Our target is Cas2, a CRISPR-associated endoribonuclease from Thermoanaerobaculum. The site we are looking at is a stretch of beta strands with neighboring helices and loops, where hydrophobic side chains lie among polar and charged ones.

Here is the target sequence: MHVLVAYDVVDDRRRVRLAQRLTELLHRVQKSVFQGEVDARTLEQIYERIHQETNLSEDSVLVLRLCGHCLASIDYLGVAKHFAGGSNEDEVI

And here is our starting design, a 69-residue minibinder: SSAFAGLSSIELVAEIAKELTETKRELKKELKENGDKEELKKIRKRIEMLKKMLKEIFPDEDAEFFFLN

Modelled complex:
Amino acid sequence: MHVLVAYDVVDDRRRVRLAQRLTELLHRVQKSVFQGEVDARTLEQIYERIHQETNLSEDSVLVLRLCGHCLASIDYLGVAKHFAGGSNEDEVI
Amino acid sequence: SSAFAGLSSIELVAEIAKELTETKRELKKELKENGDKEELKKIRKRIEMLKKMLKEIFPDEDAEFFFLN
């Protein structure tokens, strides 16, 4: 499955450590955005590392999970640009 | 609302995701410090708009979004 992780971590030390530990499992595509193809076990490790390195009372972390088919669809649609749409998503532990 | 023109599809998703995390942190800060009803309403509307933008990229797919709070 393809996974994208985005975060806004307040503390500089926590932010550096999270980035270091995510680089071991994912590819960094922006300053605070990582992605890669992972299996369920690696996804569990990603969640564990996020919980270990963040303070969720201050920090914000988003995990987006896509199948391989969805990723191919993104590349096709993304050429079209700007969007609007909706679904309810809150928080997950 | 949208100044994401010219980005690749993955870069667009990354930018929307980044903005969602920043906006969610603004919500936490407002709840903790002030709890002003009008400000909370604006922040929640922006979160909903950003979620809609992400869903438009995946109109028929089961993409799952998880905020770790």
């Amino acid at each position: 499955m393809h996974v994208l992780v985005a975060y806004d971590v307040v503390d500089d030390r926590r932010r550096v450590r999270l980035a270091q530990r995510l680089t071991e499992l994912l590819h960094r595509v922006q300053k605070s955005v990582f992605q890669g193809e992972v299996d369920a076990r690696t996804l569990e490790q990603i969640y564990e590392r996020i919980h270990q390195e963040t303070n969720l009372s201050e920090d914000s972390v988003l995990v987006l999970r896509l199948c391989g088919h969805c990723l191919a669809s993104i590349d096709y649609l993304g050429v079209a640009k700007h969007f609007a749409g909706g679904s309810n998503e809150d928080e997950v532990i | 609302s949208s100044a994401f023109a010219g980005l690749s599809s993955i870069e667009l998703v990354a930018e929307i995701a980044k903005e969602l995390t920043e906006t969610k942190r603004e919500l936490k800060k407002e709840l903790k410090e002030n709890g002003d009803k009008e400000e909370l309403k604006k922040i929640r509307k922006r979160i909903e708009m950003l979620k809609k933008m992400l869903k438009e990229i995946f109109p028929d797919e089961d993409a799952e979004f998880f905020f770790l709070n």

Every structure and binding effect here is computed and would take experiments to confirm. Changes always refer to the binder, and each step is compared with the current lead, the best design up to that point.

## Step 1: E11Q, F65L, N69Y

We begin with E11Q in the first helix, F65L in the strand and N69Y at the tail's tip. The starting design has no reliable placement on the target, so we cannot say what its residues touch. The prediction for this trio: probably a worse binder. It finds no clear placement either, and we keep the start.

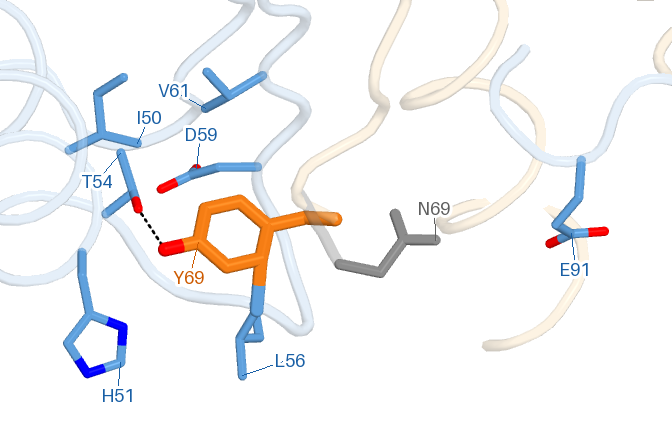
N69Y near target Ile50, His51 and Leu56, with the old side chain gray, the new one orange and target residues blue. The close-ups each come from a single predicted structure, whose polar contacts are dashed; the discussion ignores those that don't recur across predictions.

## Step 2: S2E, F67Y, N69Q

Next come both ends of the chain, with S2E at the front and F67Y and N69Q in the tail. This variant is predicted to bind more weakly than the current lead. Its position is still uncertain, so no contacts explain why.

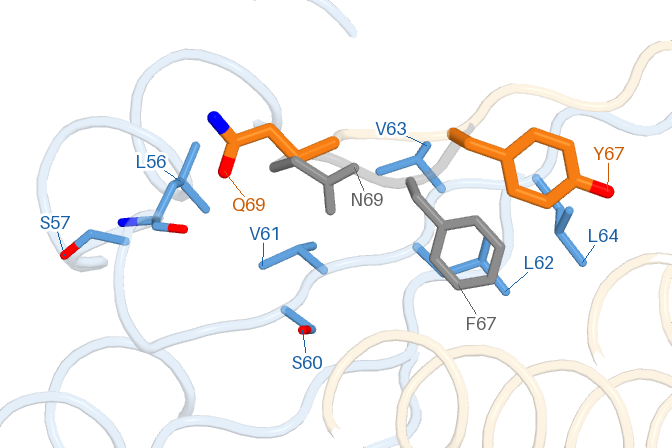
F67Y and N69Q, with target Leu56, Val61 and Leu62.

## Step 3: I10S, D62E

I10S puts a small polar residue in the first helix, and D62E lengthens an acid in the strand. What they do to predicted binding is leave it about as is. We can now place the binder, with its Glu62 against target Leu71 and its Ser10 lacking a steady partner, but the pair is not kept.

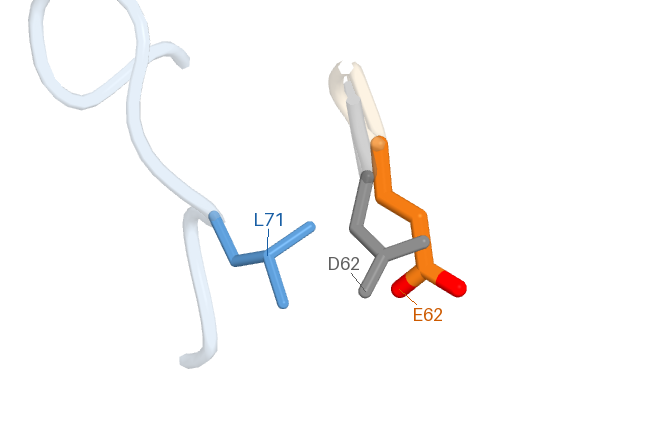
D62E beside target Leu71, with the old binder overlaid on the new pose.

## Step 4: E56R, F58K, F67L

E56R reverses a charge in the second helix, F58K adds one in the following loop, and F67L removes a ring from the tail. In this binder, they reduce predicted binding. Losing two aromatics may matter, though we have no trustworthy pose to check.

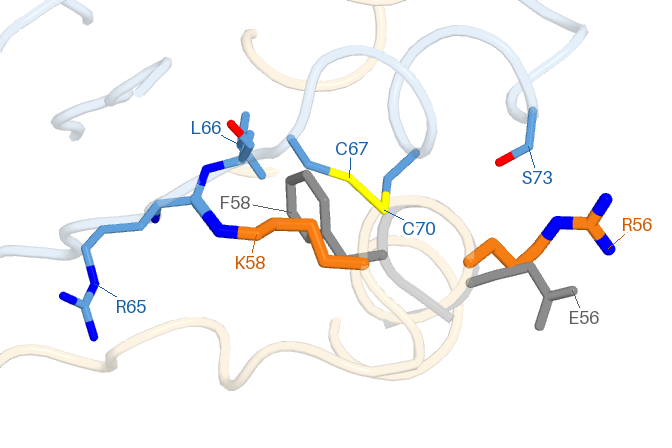
F58K and E56R near target Arg65, Leu66 and Cys70, with the old binder overlaid on the new pose.

## Step 5: S2Y, F66M

S2Y adds a ring near the front, while F66M swaps a tail ring for a flexible chain. Carrying both, the binder is expected to be impaired in binding relative to the current lead. Where it sits remains unresolved.

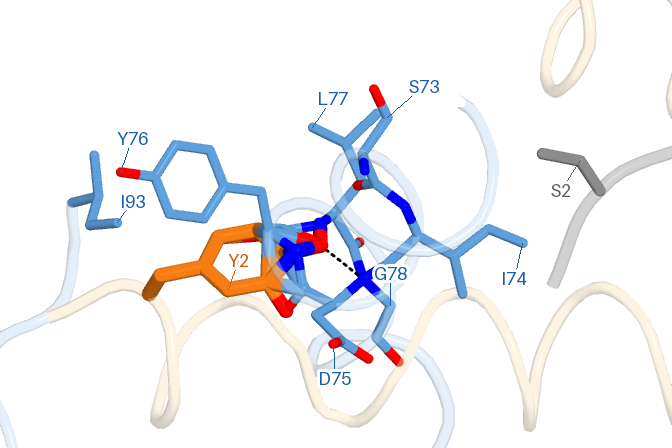
S2Y near target Tyr76 and Leu77, with the old binder overlaid on the new pose.

## Step 6: I57V, F58I, F65S

Now three side chains shrink: I57V in the second helix, F58I just beyond it and F65S in the strand. Computationally, this binder compares unfavorably with the current lead. It offers less hydrophobic surface, but without a settled pose that explanation is a guess.

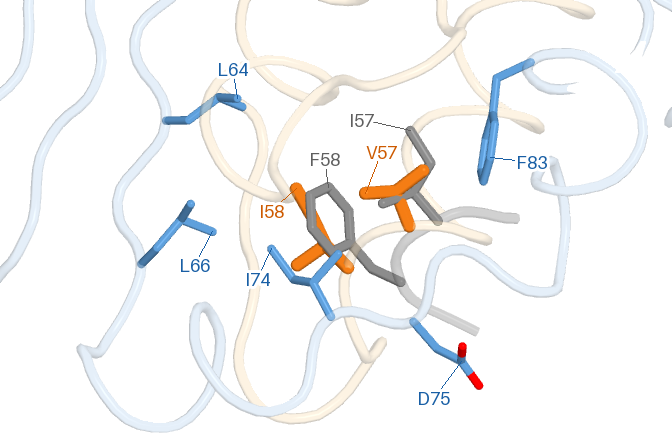
F58I and I57V, with target Leu64, Leu66 and Ile74.

## Step 7: F67N

F67N alone replaces a tail aromatic with a small amide. The prediction marks it as probably a worse binder. Phenylalanine seems to suit this design better, although no dependable contacts tell us why. The start is still our current lead.

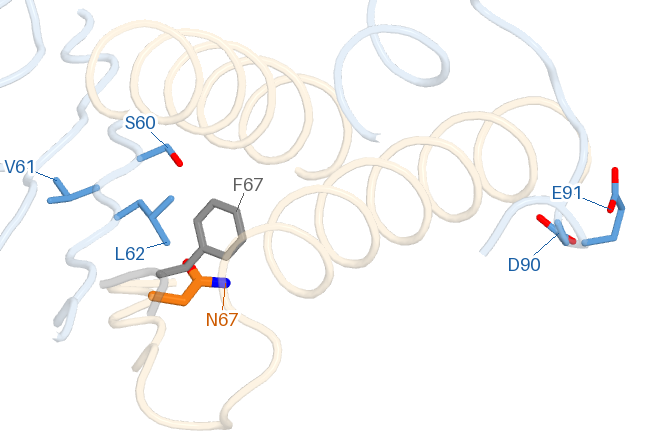
F67N, with target Ser60, Val61 and Leu62.

## Step 8: S9K, A14I, K28M

S9K, A14I and K28M all lie along the first helix, whose contacts are so far unknown. This variant is predicted to show stronger binding, and it becomes the current lead.

The binder now has a defined seat. Its Lys9 hydrogen-bonds to target Ser73, its Ile14 rests against target Gln30 and Val33, and its Met28 lies along target Ser57, Glu58 and Asp59. Footholds spread along a helix plausibly fix its orientation, though we cannot credit any one of them.

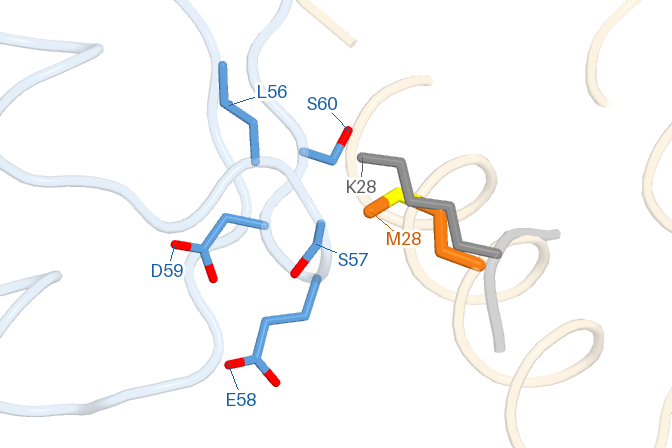
K28M beside target Ser57, Glu58 and Asp59.

## Step 9: E22I, A63I

E22I replaces a first-helix acid that grazes target Asp8. A63I enlarges a strand residue that brushes target Leu64, Arg65, Leu66 and Cys70. What the pair does to modelled binding is strengthen it, so both go forward.

Binder Ile63 settles against target Leu66, while binder Ile22 still only skims Asp8. Elsewhere, binder Lys18 gains target Gln30 and some other helix contacts drop away. The benefit may come from better hydrophobic packing, from removing an acid near another acid, or from both.

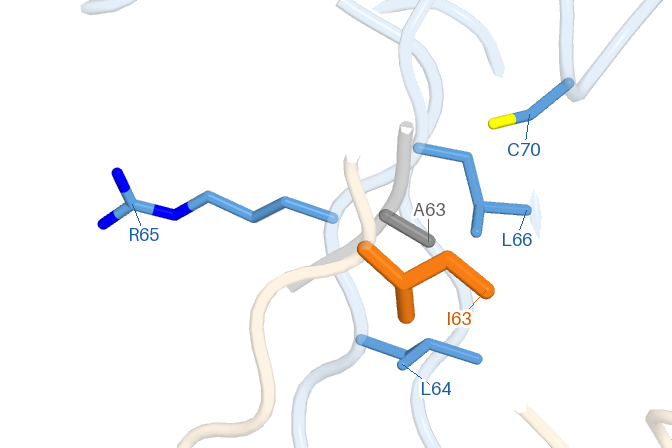
A63I, with target Leu64, Arg65, Leu66 and Cys70.

## Step 10: L68Y

L68Y alters a tail leucine that nestles among target Tyr47, Ile50, His51, Leu56 and Val61, with a backbone hydrogen bond to that valine. In this binder, the change is predicted to reduce binding, and we drop it.

The tyrosine keeps most of those contacts and even hydrogen-bonds to the backbone of target Tyr47. Perhaps its ring fits this hollow less comfortably. Notice that an extra hydrogen bond need not improve a design.

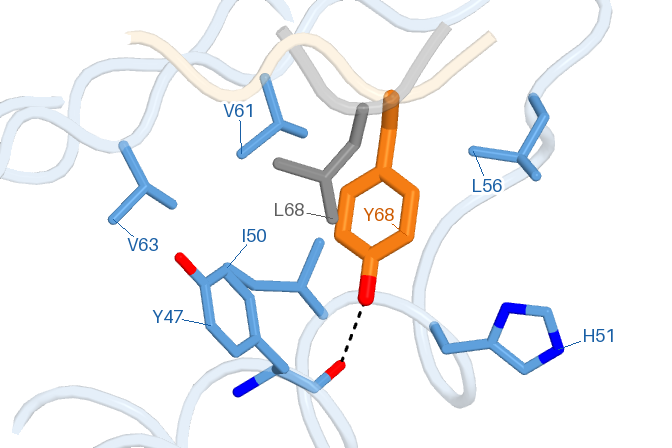
L68Y among target Tyr47, Ile50, His51, Leu56 and Val61.

## Step 11: I10S, F66L, L68Q

L68Q makes that same leucine polar. With it come I10S, at a residue touching target Ile74, and F66L, at one lying against target Val63 and Arg65. Carrying all three, the binder is severely impaired in predicted binding.

It no longer has a reliable pose. Eroding three hydrophobic contacts at once probably leaves too little to hold it in place.

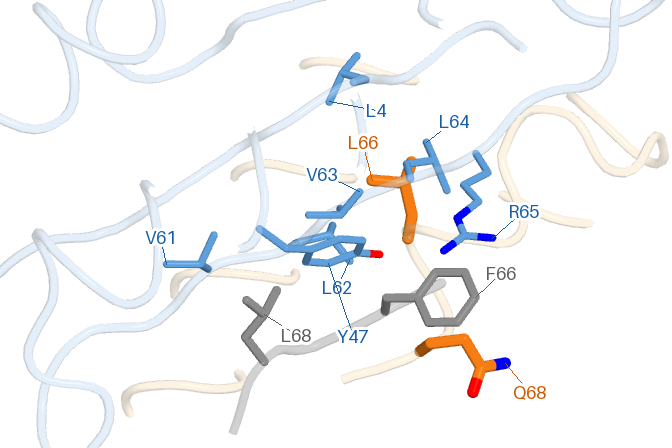
L68Q and F66L near target Tyr47, Val63 and Arg65, with the variant overlaid on the earlier pose.

## Step 12: E61V

E61V sits in the loop before the strand, where the glutamate touches target His69 and Cys70. Computationally, this binder compares favorably with the current lead and takes its place.

The valine meets target Leu64 and Leu66, which likely suit it better than they would an acid. The whole pose shifts too. The backbone bond to target Arg65 passes from binder Glu64 to Asp62, binder Thr21 gains target Asp8 and Ser60, and the strand gives up some packing. So the benefit may extend beyond the valine's own contacts.

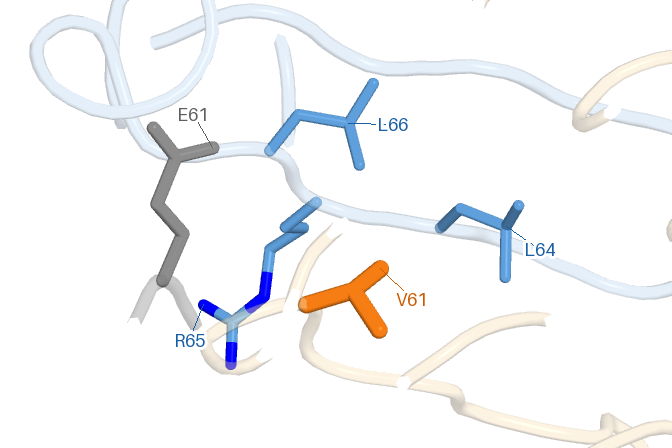
E61V with target Leu64, Arg65 and Leu66, with the old binder overlaid on the new pose.

## Step 13: I14L, K18S, L68Q

I14L reshapes a helix residue touching target Val33. K18S shortens one that contacts Val33 and hydrogen-bonds to target Gln30. L68Q replaces a leucine now resting on target Ser57. The computed verdict: probably a far worse binder.

Binder Leu14 reaches target Gln30, and binder Gln68 makes a backbone bond with target Leu56. But the binder's Ser18 holds nothing steadily, and its Glu15 loses a hydrogen bond to Gln30. A loosened grip on this patch is a plausible cause.

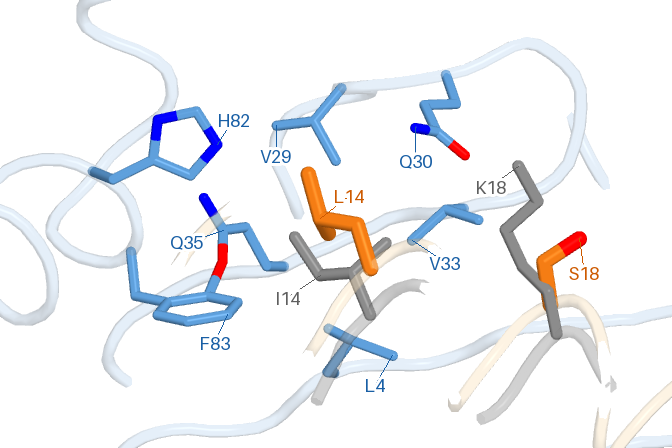
I14L and K18S, with target Val29, Gln30 and Val33.

## Step 14: A17F, F58L, D60E

A17F enlarges a helix alanine in light contact with target Leu4, Ala6, Leu62 and Leu64. F58L replaces a ring lying on target Leu66, Cys70 and Leu71, and D60E extends a loop acid grazing target Arg65 and Cys70. This variant is expected to bind more weakly than the current lead.

Binder Phe17 finds broad contact, including target Ala6, Tyr7 and Leu62. Yet the pose moves, the binder's Glu15 and Lys18 let go of target Gln30, and its Leu58 and Glu60 touch little. The new ring may be wedging the helix out of position.

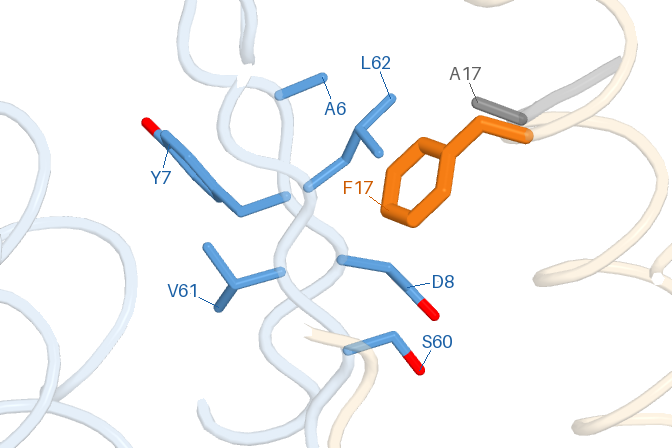
A17F near target Ala6, Tyr7 and Leu62, with the old binder overlaid on the new pose.

## Step 15: E15S, A17E, F65W

A17E gives that alanine's position a charge. E15S shortens the residue bonded to target Gln30, and F65W enlarges the strand ring on target Leu62. What they do to computed binding is weaken it sharply.

No dependable pose remains. An acid facing the target's leucines would be costly to bury, but either companion change could share the blame.

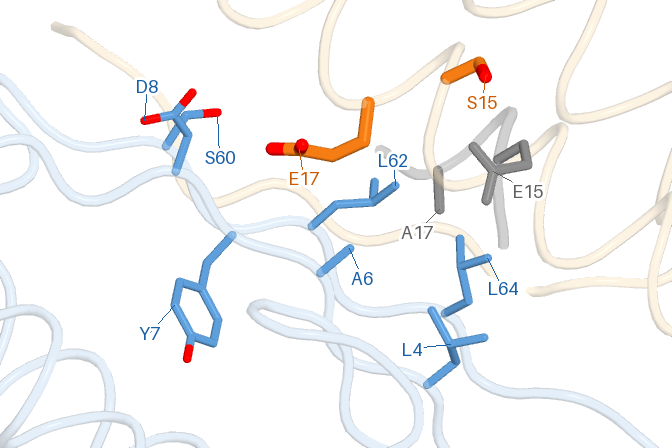
A17E and E15S, with target Leu4, Ala6, Leu62 and Leu64.

## Step 16: E11K, F58Y, L68K

E11K reverses a helix charge with no steady partner, F58Y adds a hydroxyl to the ring on target Leu66, Cys70 and Leu71, and L68K replaces the leucine on target Ser57. In this binder, they do not appreciably alter predicted binding, and the current lead stays.

Binder Tyr58 keeps both target leucines, binder Lys11 stays free, and binder Lys68 makes a backbone bond with target Leu56. Having left its earlier hollow, position 68 may now tolerate a charge.

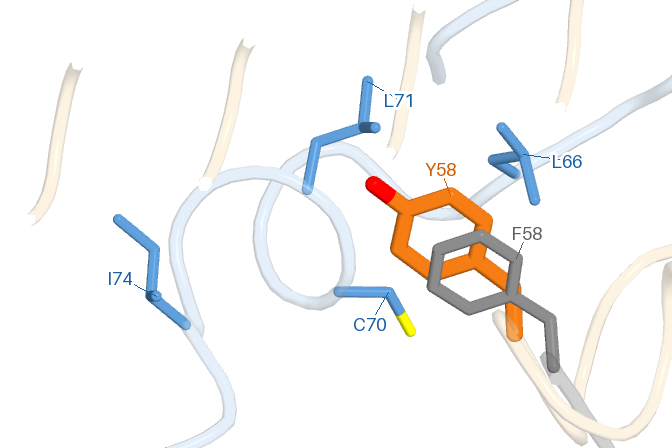
F58Y beside target Leu66, Cys70, Leu71 and Ile74.

## Step 17: I10S, F58L, D62E

F58L removes that same ring, and I10S replaces a residue just brushing target Gln35 and Leu66. D62E extends the acid holding target Arg65 by a salt bridge and a backbone bond. Carrying these, the binder is improved in predicted binding and becomes the current lead.

Its Leu58 lies against target Leu66 and Ile74, its Glu62 preserves the links to Arg65, and its Ser10 has no steady contact. These modest differences do not clearly explain the gain. All three changes appeared in variants we discarded, which suggests that context matters.

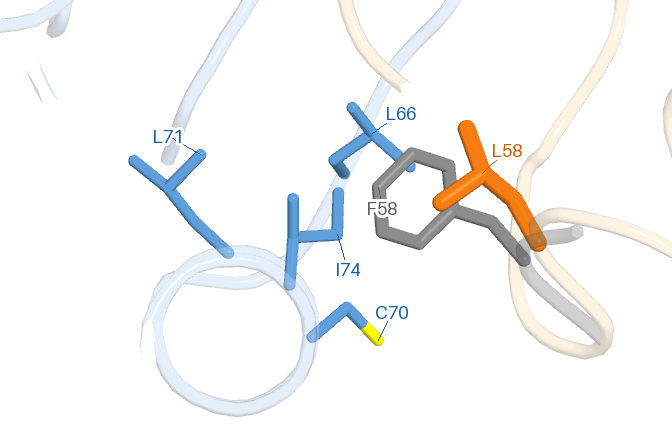
F58L, with target Leu66, Cys70, Leu71 and Ile74.

## Step 18: T21P, D60G, F67Y

T21P puts proline in the first helix, where threonine touches target Ala6, Tyr7, Asp8 and Ser60. D60G removes a side chain resting on target Cys70, and F67Y modifies the ring on target Leu56. Computationally, this binder compares favorably with the current lead, and we keep all three.

Proline usually strains a helix, but here it retains the threonine's contacts and adds target Leu62. Nearby, the binder's Ile22, Lys24 and Arg25 gain contacts with target Asp8, Ser60 and Glu58, respectively. Its Gly60 and Tyr67 only skim the surface, so closer seating of the helix is a reasonable guess, though no change is tested alone.

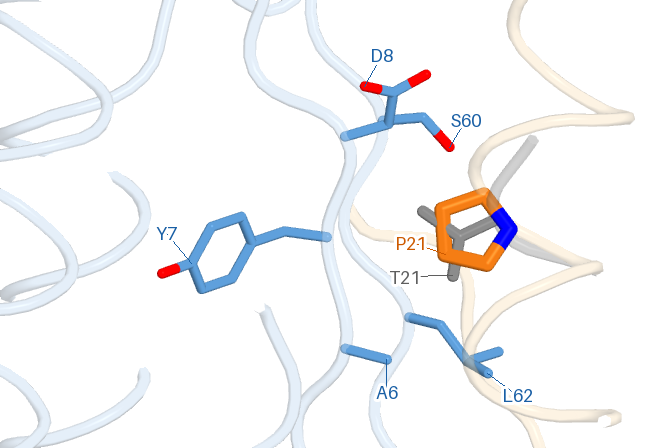
T21P among target Ala6, Tyr7, Asp8, Ser60 and Leu62.

## Step 19: E15D, I57E, L58E

E15D shortens an acid grazing target Gln30, I57E charges a second-helix residue with no steady target contact, and L58E replaces a leucine now against target Leu66 and Leu77. The prediction reads: probably a far worse binder.

The pose shifts. Binder Glu58 retains only target Leu66, the other new acids hold nothing steadily, and the binder's Pro21 and Arg25 lose target Asp8 and Glu58, respectively. Charge on a hydrophobic patch is a likely problem, and losing the isoleucine may also unsettle the binder's own fold.

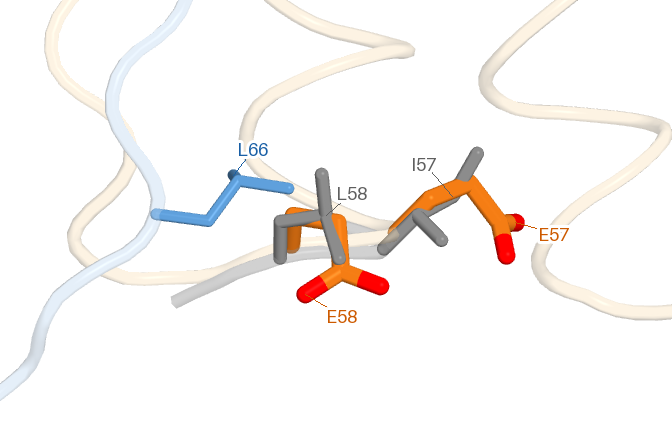
L58E and I57E near target Leu66, with the old binder overlaid on the new pose.

## What this target wants

The best design is the one from step 18, predicted to bind far better than the start. It carries S9K, I10S, A14I, T21P, E22I, K28M, F58L, D60G, E61V, D62E, A63I and F67Y.

Here is its sequence: SSAFAGLSKSELVIEIAKELPITKRELMKELKENGDKEELKKIRKRIEMLKKMLKEILPGVEIEFFYLN

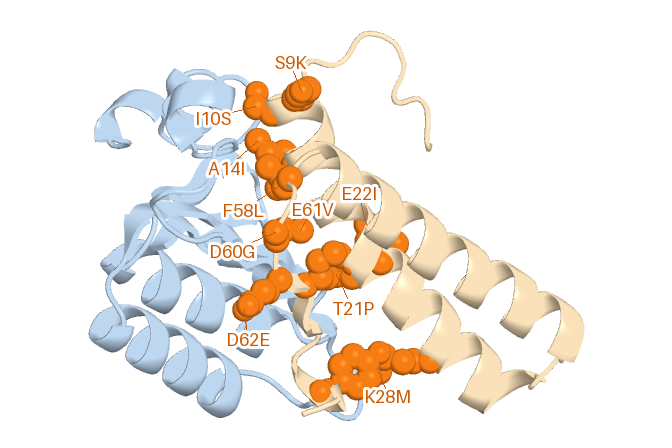
The whole final complex, with the target pale blue, the binder pale orange and side chains that differ from the start as orange spheres.

The predictions favor, first, a helix lying close along the target's strands. The binder's branched Ile14 and long Lys18 cover target Gln30, its compact Ala17 and Pro21 fit over target Leu4, Ala6 and Leu62, its Arg25 pairs with target Asp8, and its Met28 reaches target Glu58.

Second, they favor hydrophobic side chains around target Leu66, here binder Leu58 and Val61. The valine is the one gain we can assign to a single change.

Third, they favor backbone pairing with target Val61, Val63 and Arg65. The binder's acids Glu62 and Glu64 form salt bridges with that arginine, while its Phe65 covers target Leu62 and its Phe66 sits among target Tyr47, Ile50 and His51.

They lean against bulk or charge at binder position 17, a short side chain at 18, charge at 58, and stripping hydrophobic residues from the strand and tail. Most of those warnings come from grouped changes, so treat them as inferences, and look again at what a residue touches whenever the pose moves.